Interviewer: The target is a UBC core domain-containing protein from Saccharomycetales, possibly one domain of it: MHPYHKRLAKEYQAITKANLPGVELVSSEELLSFLFKIHIDNHDLYPDDYYLQVTITDDYPVDSPSVVFINYASSPIPLHPHIYSNGHICLNLLGEDWTPACSIESILLSIQSMLHSNTLAERPPDDAQYTKSAPRDPKRTNFVYHDDNI

The starting binder is an antibody Fv: VH: EVQLVQSGAEVKKPGASVKVSCKASGYISGKLFIHWVRQAPGQGLEWIGGISPILGIPKYRQKFQGRVTMTADTSTSTVYMELSSLRSEDTAVYYCARGRYIQSDYRVTVVFDVWGQGTLVTVSS VL: DVQVTQSPSSLSASVGDRVTITCRSSQSVNPNNPFSSLSWYLHKPGKAPQLLIYETSNRASGVPDRFSGSGSGTDFTLTISSLQPEDFATYYCMQRHLGTLTFGQGTKVEIK

The predicted pose of the binder on its target:
């Protein structure tokens, strides 16, 4: 039995009960992959709904999940200096700052905060080069050009 | 290496219920879901729903909502599918199948790579 | 509800023939949506179904090279390049979309 199955079930139940403002669980595939709809109220850069895929890794929660924005239902990838046009997210929580105490809810709140706090209508400066050669799974990449303070 | 063994054939009258078991031998992981698929005589395959044997959380096709209950017993590695208010149209071979998780990059794909032997359920007056 | 339709419903063929089966879905399999996929299964009377192809074109373990899958969007194809005696069976496509699984009605391949 995988030691973290009870934790995933509890997180799923908490997410469905929490009714987080601006977050809707659209689908969960056998509690291993999740599709969330993110809405940012009263923000000029983010008038749309945005779709975030969270995929549980084999070592979760010791290792962070795979987190990526996707072009679901023709919704765009949010424009942000730390979000690439392919949906990859340069965020310390998803890498260096991840700890086993972090959760899917922690990720959702951090993503909302990241979008809410942004005023710059731009992509990372290396977007064109990164997206040309990047692996599909952001867990297999190294964000060489990102600002380490986000 | 993983095998699914189902309970034996059942004969039921309309309006009754049937409960079919599916026992998994071998390793069970958190990536495992057991699904139920049936085939009525002269018909194709029809997905009914699935359940995680470890988490006990079922998912049902909408057509069967209210008539189907799936449960799991983790101590025996067994799942159960109970179908109530049986009709003659429910006569079918019922299969359980392992939903195998295949991950490639960020994509998650589930396929049915191990199947039980099938359980014939006959509903007749 | 997703509708999945196969063509033809049945066909007769000889050993060595090239066989093509098509599958059409009312719901597009979008390559940017990881929650949609199409697979192919083989089913012989008295036996459990067997996985042949997953994610449109990937052969499952142990499946011979004569089986291939292709397609995109709403239209998909299973091809058997040189039919063998053990290939006479009923073939099903299946679409998984947002956790719901829908089988096509099946294509019976019979010996001529």
């Amino acid at each position: 039995m995988h030691p973290y199955h009870k934790r995933l079930a509890k997180e799923y139940q908490a997410i469905t009960k929490a009714n987080l403002p601006g977050v809707e669980l659209v689908s969960s595939e056998e509690l291993l992959s999740f599709l969330f709809k993110i809405h940012i109220d009263n923000h000029d850069l983010y008038p749309d709904d945005y779709y975030l895929q969270v995929t549980i890794t084999d070592d979760y929660p010791v290792d962070s999940p795979s987190v990526v924005f996707i072009n679901y239902a023709s919704s765009p990838i949010p424009l942000h200096p730390h979000i690439y046009s392919n949906g990859h997210i340069c965020l310390n929580l998803l890498g260096e700052d991840w700890t086993p105490a972090c959760s899917i809810e922690s990720i959702l709140l951090s993503i909302q905060s990241m979008l809410h706090s942004n005023t710059l209508a731009e992509r990372p400066p290396d977007d064109a080069q990164y997206t040309k050669s990047a692996p599909r799974d952001p867990k297999r990449t190294n964000f060489v050009y990102h600002d380490d303070n986000i | 290496e993983v095998q699914l063994v189902q309970s034996g054939a059942e004969v039921k009258k309309p309006g009754a219920s049937v409960k079919v078991s599916c026992k998994a031998s071998g390793y069970i992981s958190g990536k495992l879901f057991i699904h139920w698929v049936r085939q009525a005589p002269g018909q194709g395959l029809e997905w009914i729903g699935g359940i995680s044997p470890i988490l006990g959380i079922p998912k049902y096709r909408q057509k069967f909502q209210g008539r189907v209950t799936m449960t799991a017993d983790t101590s025996t590695s067994t799942v159960y599918m109970e179908l109530s208010s049986l009709r003659s149209e429910d006569t079918a071979v019922y299969y359980c199948a392992r939903g195998r998780y295949i991950q490639s990059d960020y994509r998650v794909t589930v396929v049915f790579d191990v199947w039980g032997q099938g359980t014939l359920v006959t509903v007749s007056s | 509800d997703v509708q999945v339709t196969q063509s033809p419903s049945s066909l007769s063929a000889s050993v060595g023939d090239r066989v093509t089966i098509t599958c059409r879905s009312s719901q597009s399999v979008n390559p940017n949506n990881p929650f949609s996929s199409l697979s192919w299964y083989l089913h012989k009377p008295g036996k459990a179904p067997q996985l042949l192809i997953y994610e449109t074109s990937n052969r499952a373990s142990g499946v011979p090279d004569r089986f291939s899958g292709s397609g995109s969007g709403t239209d998909f194809t299973l091809t058997i390049s040189s039919l063998q005696p053990e290939d006479f069976a009923t073939y099903y496509c299946m679409q998984r979309h947002l956790g719901t699984l829908t089988f096509g009605q099946g294509t019976k391949v019979e010996i001529k």

Where is the site?

Designer: It spans a helix from H5 to Q13, strands and a loop from V26 to L35, and nearby residues including Q53, I70, Y72 and R136. Binder residues carry HC or LC for heavy or light chain, unprefixed residues are the target's, and numbering is sequential along each chain. All structures and binding changes here are computed, not measured.

Interviewer: What does LC G99S do in CDR-L3?

Designer: It is predicted to destabilize the complex. Serine adds a hydroxyl, but neither the start nor this mutant can be placed reliably on the target, so contacts offer no explanation.

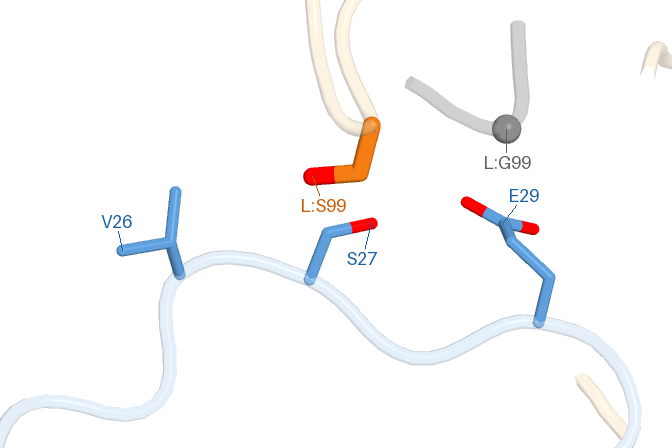
LC G99S, with the old residue gray, the new one orange and target V26, S27 and E29 blue. Dashes in these pictures mark polar contacts in a single prediction; the description keeps to bonds found in a majority of the models.

Interviewer: And HC S29D/L55Q with LC R96N?

Designer: Destabilization is predicted again. These changes make CDR-H1, CDR-H2 and CDR-L3 more negative or less hydrophobic, and the binding geometry stays uncertain.

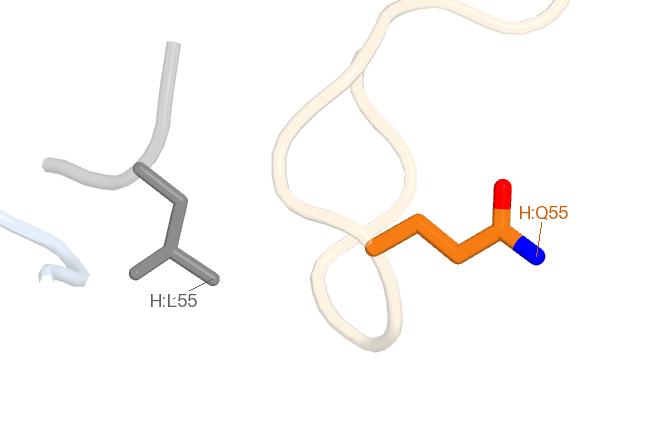
HC L55Q, with the old binder laid onto the new pose.

Interviewer: What about HC L55Q with LC L101Y?

Designer: Replacing these leucines is also predicted to destabilize the complex, with no dependable structure to say why. The start remains the running best.

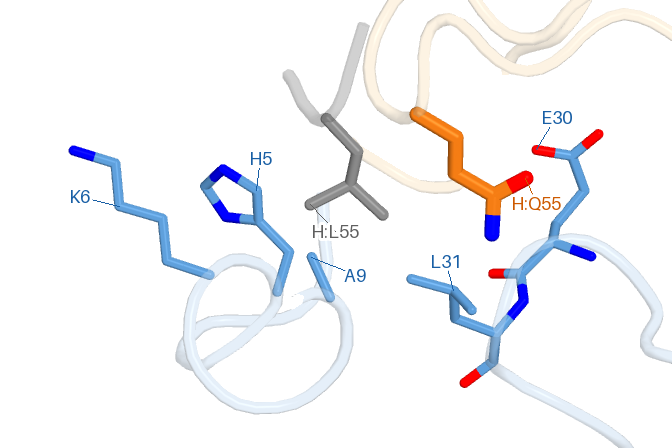
HC L55Q with target H5, K6, A9, E30 and L31.

Interviewer: How does HC S29D/G30F/K31R fare in CDR-H1?

Designer: It is predicted to stabilize the complex and becomes the running best. A credible pose emerges: HC F30 lies against H2, H5, L8 and L32, while HC R31 touches L32 and forms a salt bridge with D58. HC D29 makes no lasting contact. Aromatic packing and charge pairing plausibly help, though no change is isolated.

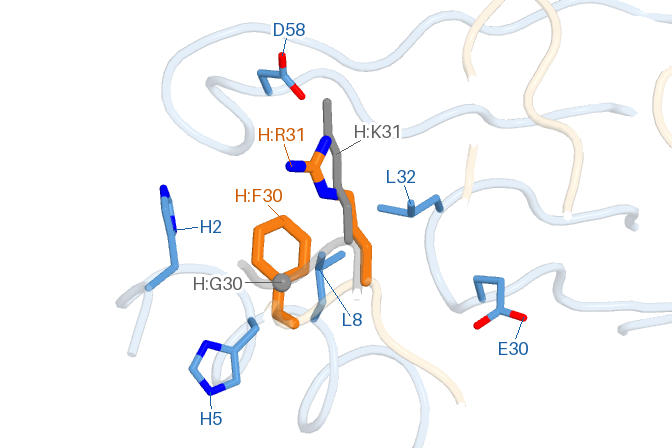
HC G30F/K31R with target H2, H5, L8, E30, L32 and D58.

Interviewer: What happens with HC Y101P and LC R96E/L98F?

Designer: The prediction is a less stable complex, with uncertain placement. In the running best, HC Y101 of CDR-H3 meets L32, LC L98 meets Y72, and LC R96 pairs with E29. Glutamate could repel E29, and proline could distort its loop.

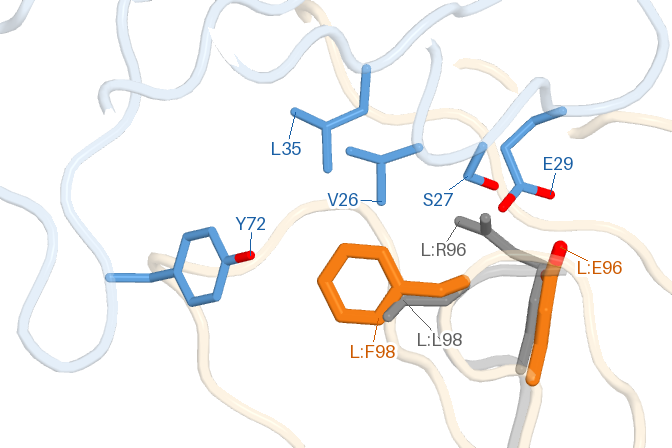
LC R96E/L98F with target V26, S27, E29, L35 and Y72.

Interviewer: And HC F33H alone?

Designer: It is predicted to destabilize the complex severely. This CDR-H1 phenylalanine rests against E30 and hydrogen-bonds to it through the backbone, whereas the mutant has no reliable pose. The smaller, more polar ring may support that arrangement poorly.

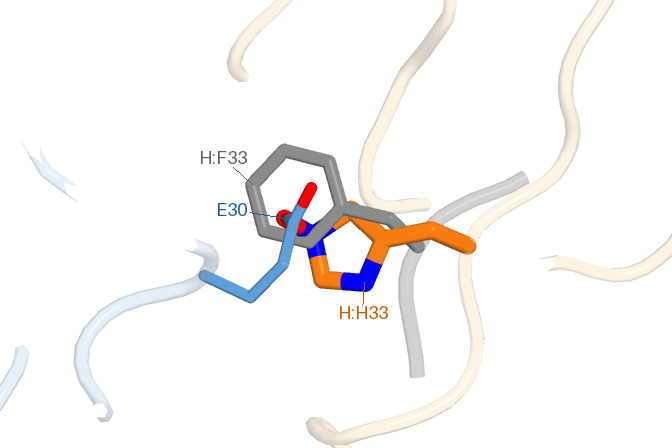
HC F33H with target E30.

Interviewer: What does HC Y101F do?

Designer: Removing the hydroxyl is predicted to stabilize the complex, and the change is kept. The ring retains L32 and adds E30 and S33, perhaps settling closer without a polar group to accommodate. As the binder shifts, HC L55 reaches H5 and HC I57 reaches L31, while HC Y106 leaves D137.

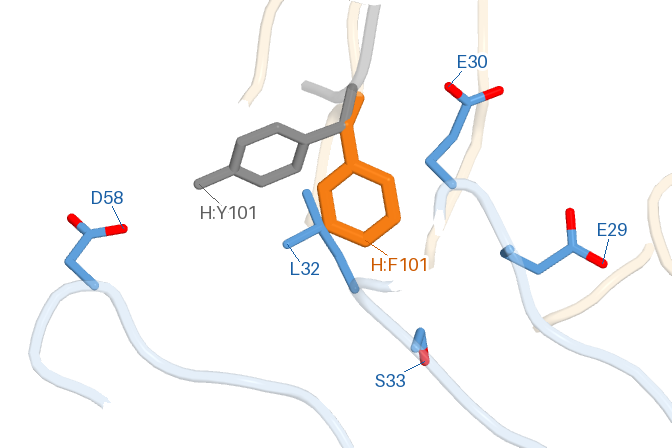
HC Y101F with target E29, E30, L32, S33 and D58.

Interviewer: How about HC F33L with LC N33W?

Designer: Predicted stability is essentially unchanged, so neither is kept. HC L33 still touches E30, with a backbone hydrogen bond. In CDR-L1, LC W33 extends the asparagine's Y72 contact to L35 and I70. However, the pose moves and CDR-H2 loses contacts with H5 and L31, so gains and losses may cancel.

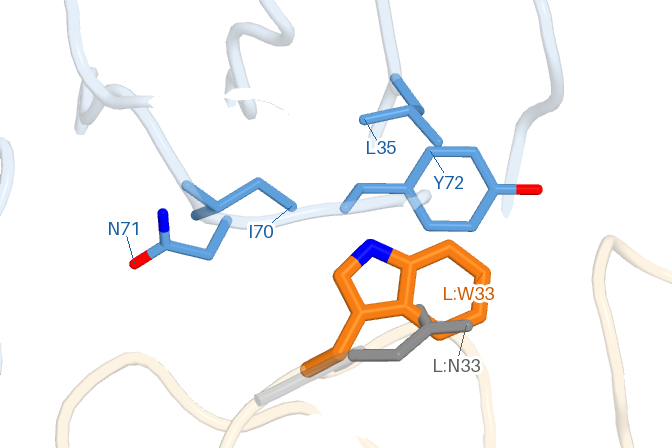
LC N33W with target L35, I70, N71 and Y72.

Interviewer: And HC Y106M with LC G99Y?

Designer: The complex is predicted to be about as stable, and the running best stands. In CDR-H3, HC M106 keeps the backbone bond to Q53 and spreads from R136 onto S66, V68, D137 and P138. LC Y99 meets S27 but loses glycine's backbone bond to E29. Broader contact need not improve predicted binding.

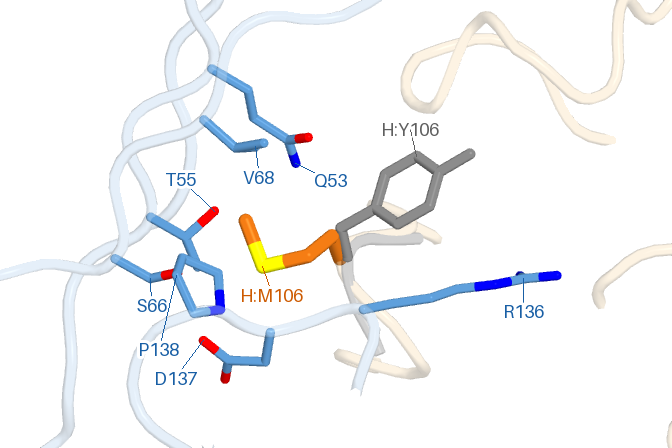
HC Y106M with target Q53, S66, V68, R136, D137 and P138.

Interviewer: What about HC D105S with LC G99F?

Designer: This mutant is predicted to destabilize the complex. HC S105 still touches R136 but lacks aspartate's complementary charge. LC F99 trades the backbone bond to E29 for packing against S27 and S28, and the binder shifts. Either change could be responsible.

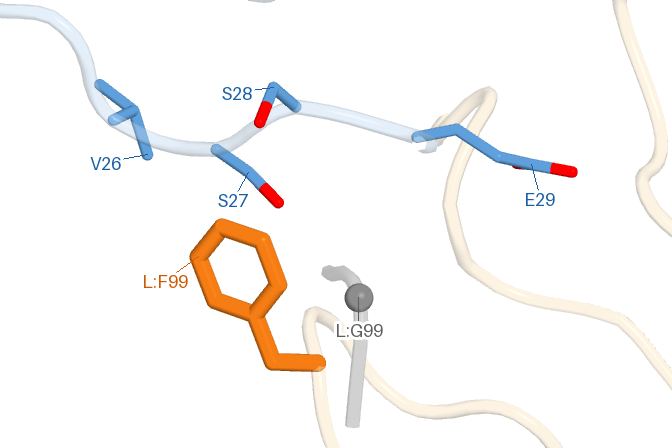
LC G99F with target V26, S27, S28 and E29.

Interviewer: How does HC I54Y with LC R96N/H97Y compare?

Designer: It is predicted to be roughly neutral and is not carried forward. HC Y54 loses isoleucine's contact with H5, LC N96 replaces the E29 salt bridge with a hydrogen bond, and LC Y97 only grazes Y72, as histidine does. E29 also gains a backbone bond from HC V110, possibly offsetting the loss of its bond from LC G99.

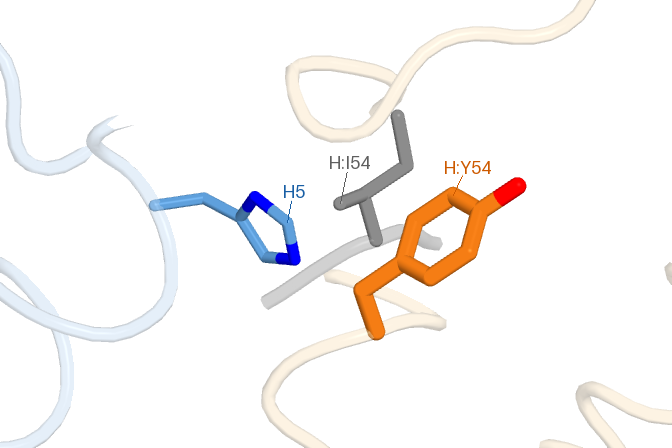
HC I54Y with target H5.

Interviewer: What happens with LC G99S/L101Y?

Designer: Together they are predicted to stabilize the complex, giving a new running best. LC S99 keeps the backbone bond to E29 and adds hydrogen bonds to S27, E29 and the backbone of S28. LC Y101 brushes E29 and E30, where leucine has no persistent contact. The pose adjusts, bringing HC R31 onto H5 and HC F30 onto M1.

Serine's bonds are an appealing explanation, but tyrosine may contribute. Both changes appear in earlier losing mutants, so their value may depend on each other or on the heavy-chain changes now present.

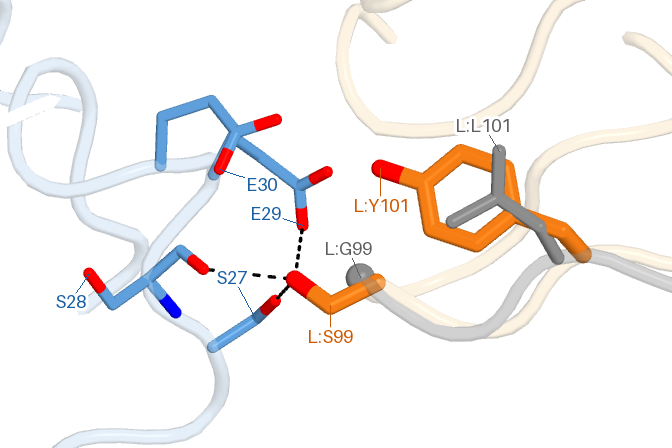
LC G99S/L101Y with target S27, S28, E29 and E30.

Interviewer: And HC L55Q by itself?

Designer: A large destabilization is predicted, and the pose becomes uncertain. This CDR-H2 leucine nestles among A9, Y12, Q13 and L31, a largely nonpolar patch that probably cannot satisfy a buried amide. Both earlier mutants containing this change also lose.

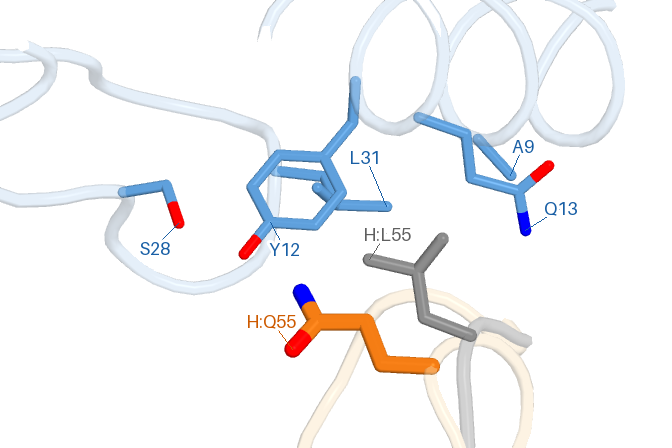
HC L55Q with target A9, Y12, Q13, S28 and L31.

Interviewer: What about HC G99Q with LC N33P/S99G?

Designer: They are predicted to destabilize the complex greatly, leaving no trustworthy placement. HC G99 of CDR-H3 just skims E30 and may lack room for glutamine. Proline could bend CDR-L1 away from Y72, and LC S99G removes the hydroxyl that bonds along S27 to E29. Their effects cannot be separated.

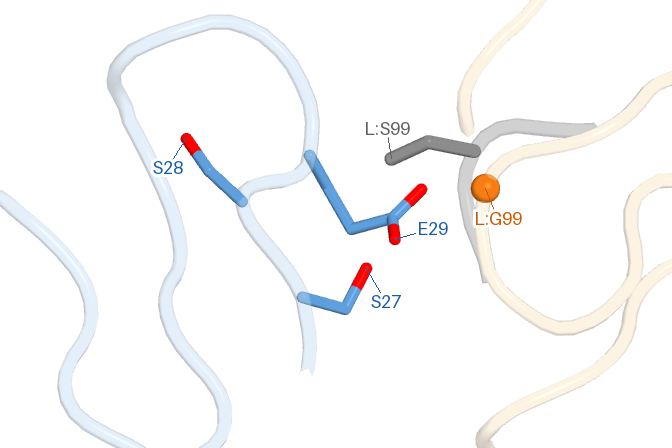
LC S99G with target S27, S28 and E29, the mutant laid onto the earlier design's pose.

Interviewer: How does HC Y106D with LC F35E/Y101E fare?

Designer: The complex is predicted to be far less stable, with no convincing pose. In the running best, HC Y106 bonds to Q53 and R136, and LC F35 of CDR-L1 sits among E29, S33, F34, L35, Q53 and I70. Swapping rings for acids probably sacrifices packing, and both light-chain glutamates could repel the acidic E29 and E30 region.

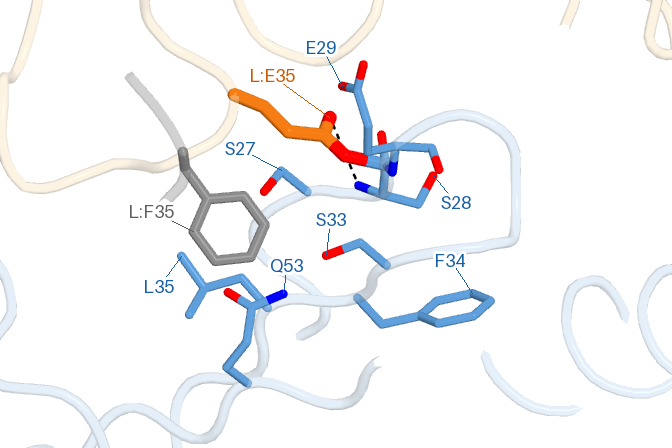
LC F35E with target E29, S33, F34, L35 and Q53.

Interviewer: What does LC N33F do?

Designer: It is predicted to stabilize the complex and is kept. Asparagine touches Y72, whereas phenylalanine also covers L35 and I70, suggesting that this hydrophobic patch suits a ring. HC F33 gains contact with L31 too. Tryptophan reaches the same patch without a net gain, but alongside HC F33L and in an earlier background.

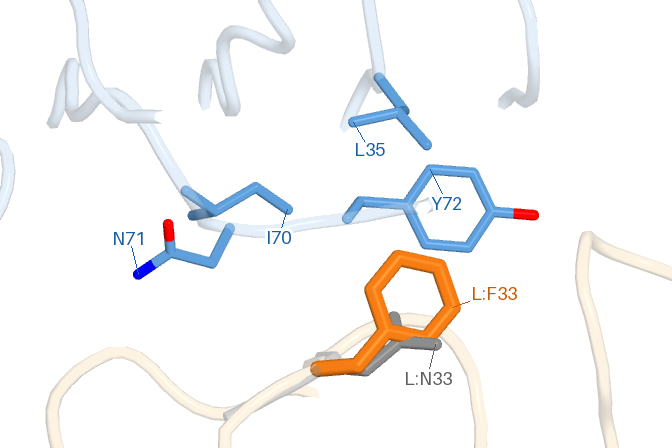
LC N33F with target L35, I70, N71 and Y72.

Interviewer: Which design is best overall?

Designer: The one carrying HC S29D/G30F/K31R/Y101F and LC N33F/G99S/L101Y. Its interface is confidently modelled, and its complex is predicted to be far more stable than the start's.

Its sequence is: VH: EVQLVQSGAEVKKPGASVKVSCKASGYIDFRLFIHWVRQAPGQGLEWIGGISPILGIPKYRQKFQGRVTMTADTSTSTVYMELSSLRSEDTAVYYCARGRFIQSDYRVTVVFDVWGQGTLVTVSS VL: DVQVTQSPSSLSASVGDRVTITCRSSQSVNPNFPFSSLSWYLHKPGKAPQLLIYETSNRASGVPDRFSGSGSGTDFTLTISSLQPEDFATYYCMQRHLSTYTFGQGTKVEIK

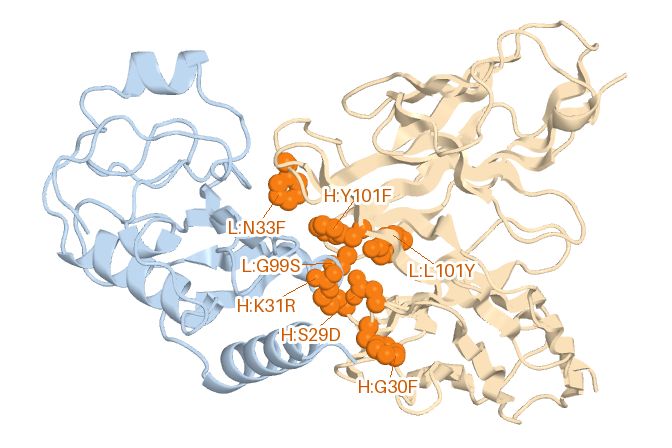
The whole final complex, with the target pale blue, the binder pale orange and side chains that differ from the start as orange spheres.

Interviewer: What does this target want from a binder?

Designer: The predictions favor hydrophobic packing around a polar center. That means leucine at HC 55 against the helix, and phenylalanine at HC 33 beside E30, at HC 101 against L32 and S33, and at LC 33 over L35, I70 and Y72. Single changes support each of these.

With less certain individual credit, they favor rings at HC 30 and LC 35, arginine at HC 31 near H5, and a small hydrogen-bonding serine at LC 99 along S27 to E29, with LC R96 pairing with E29.

They disfavor polar replacements at HC 33 and HC 55. Judging from combined changes, they also argue against acids near E29 and E30, prolines in the contacting loops, and bulky rings at LC 99.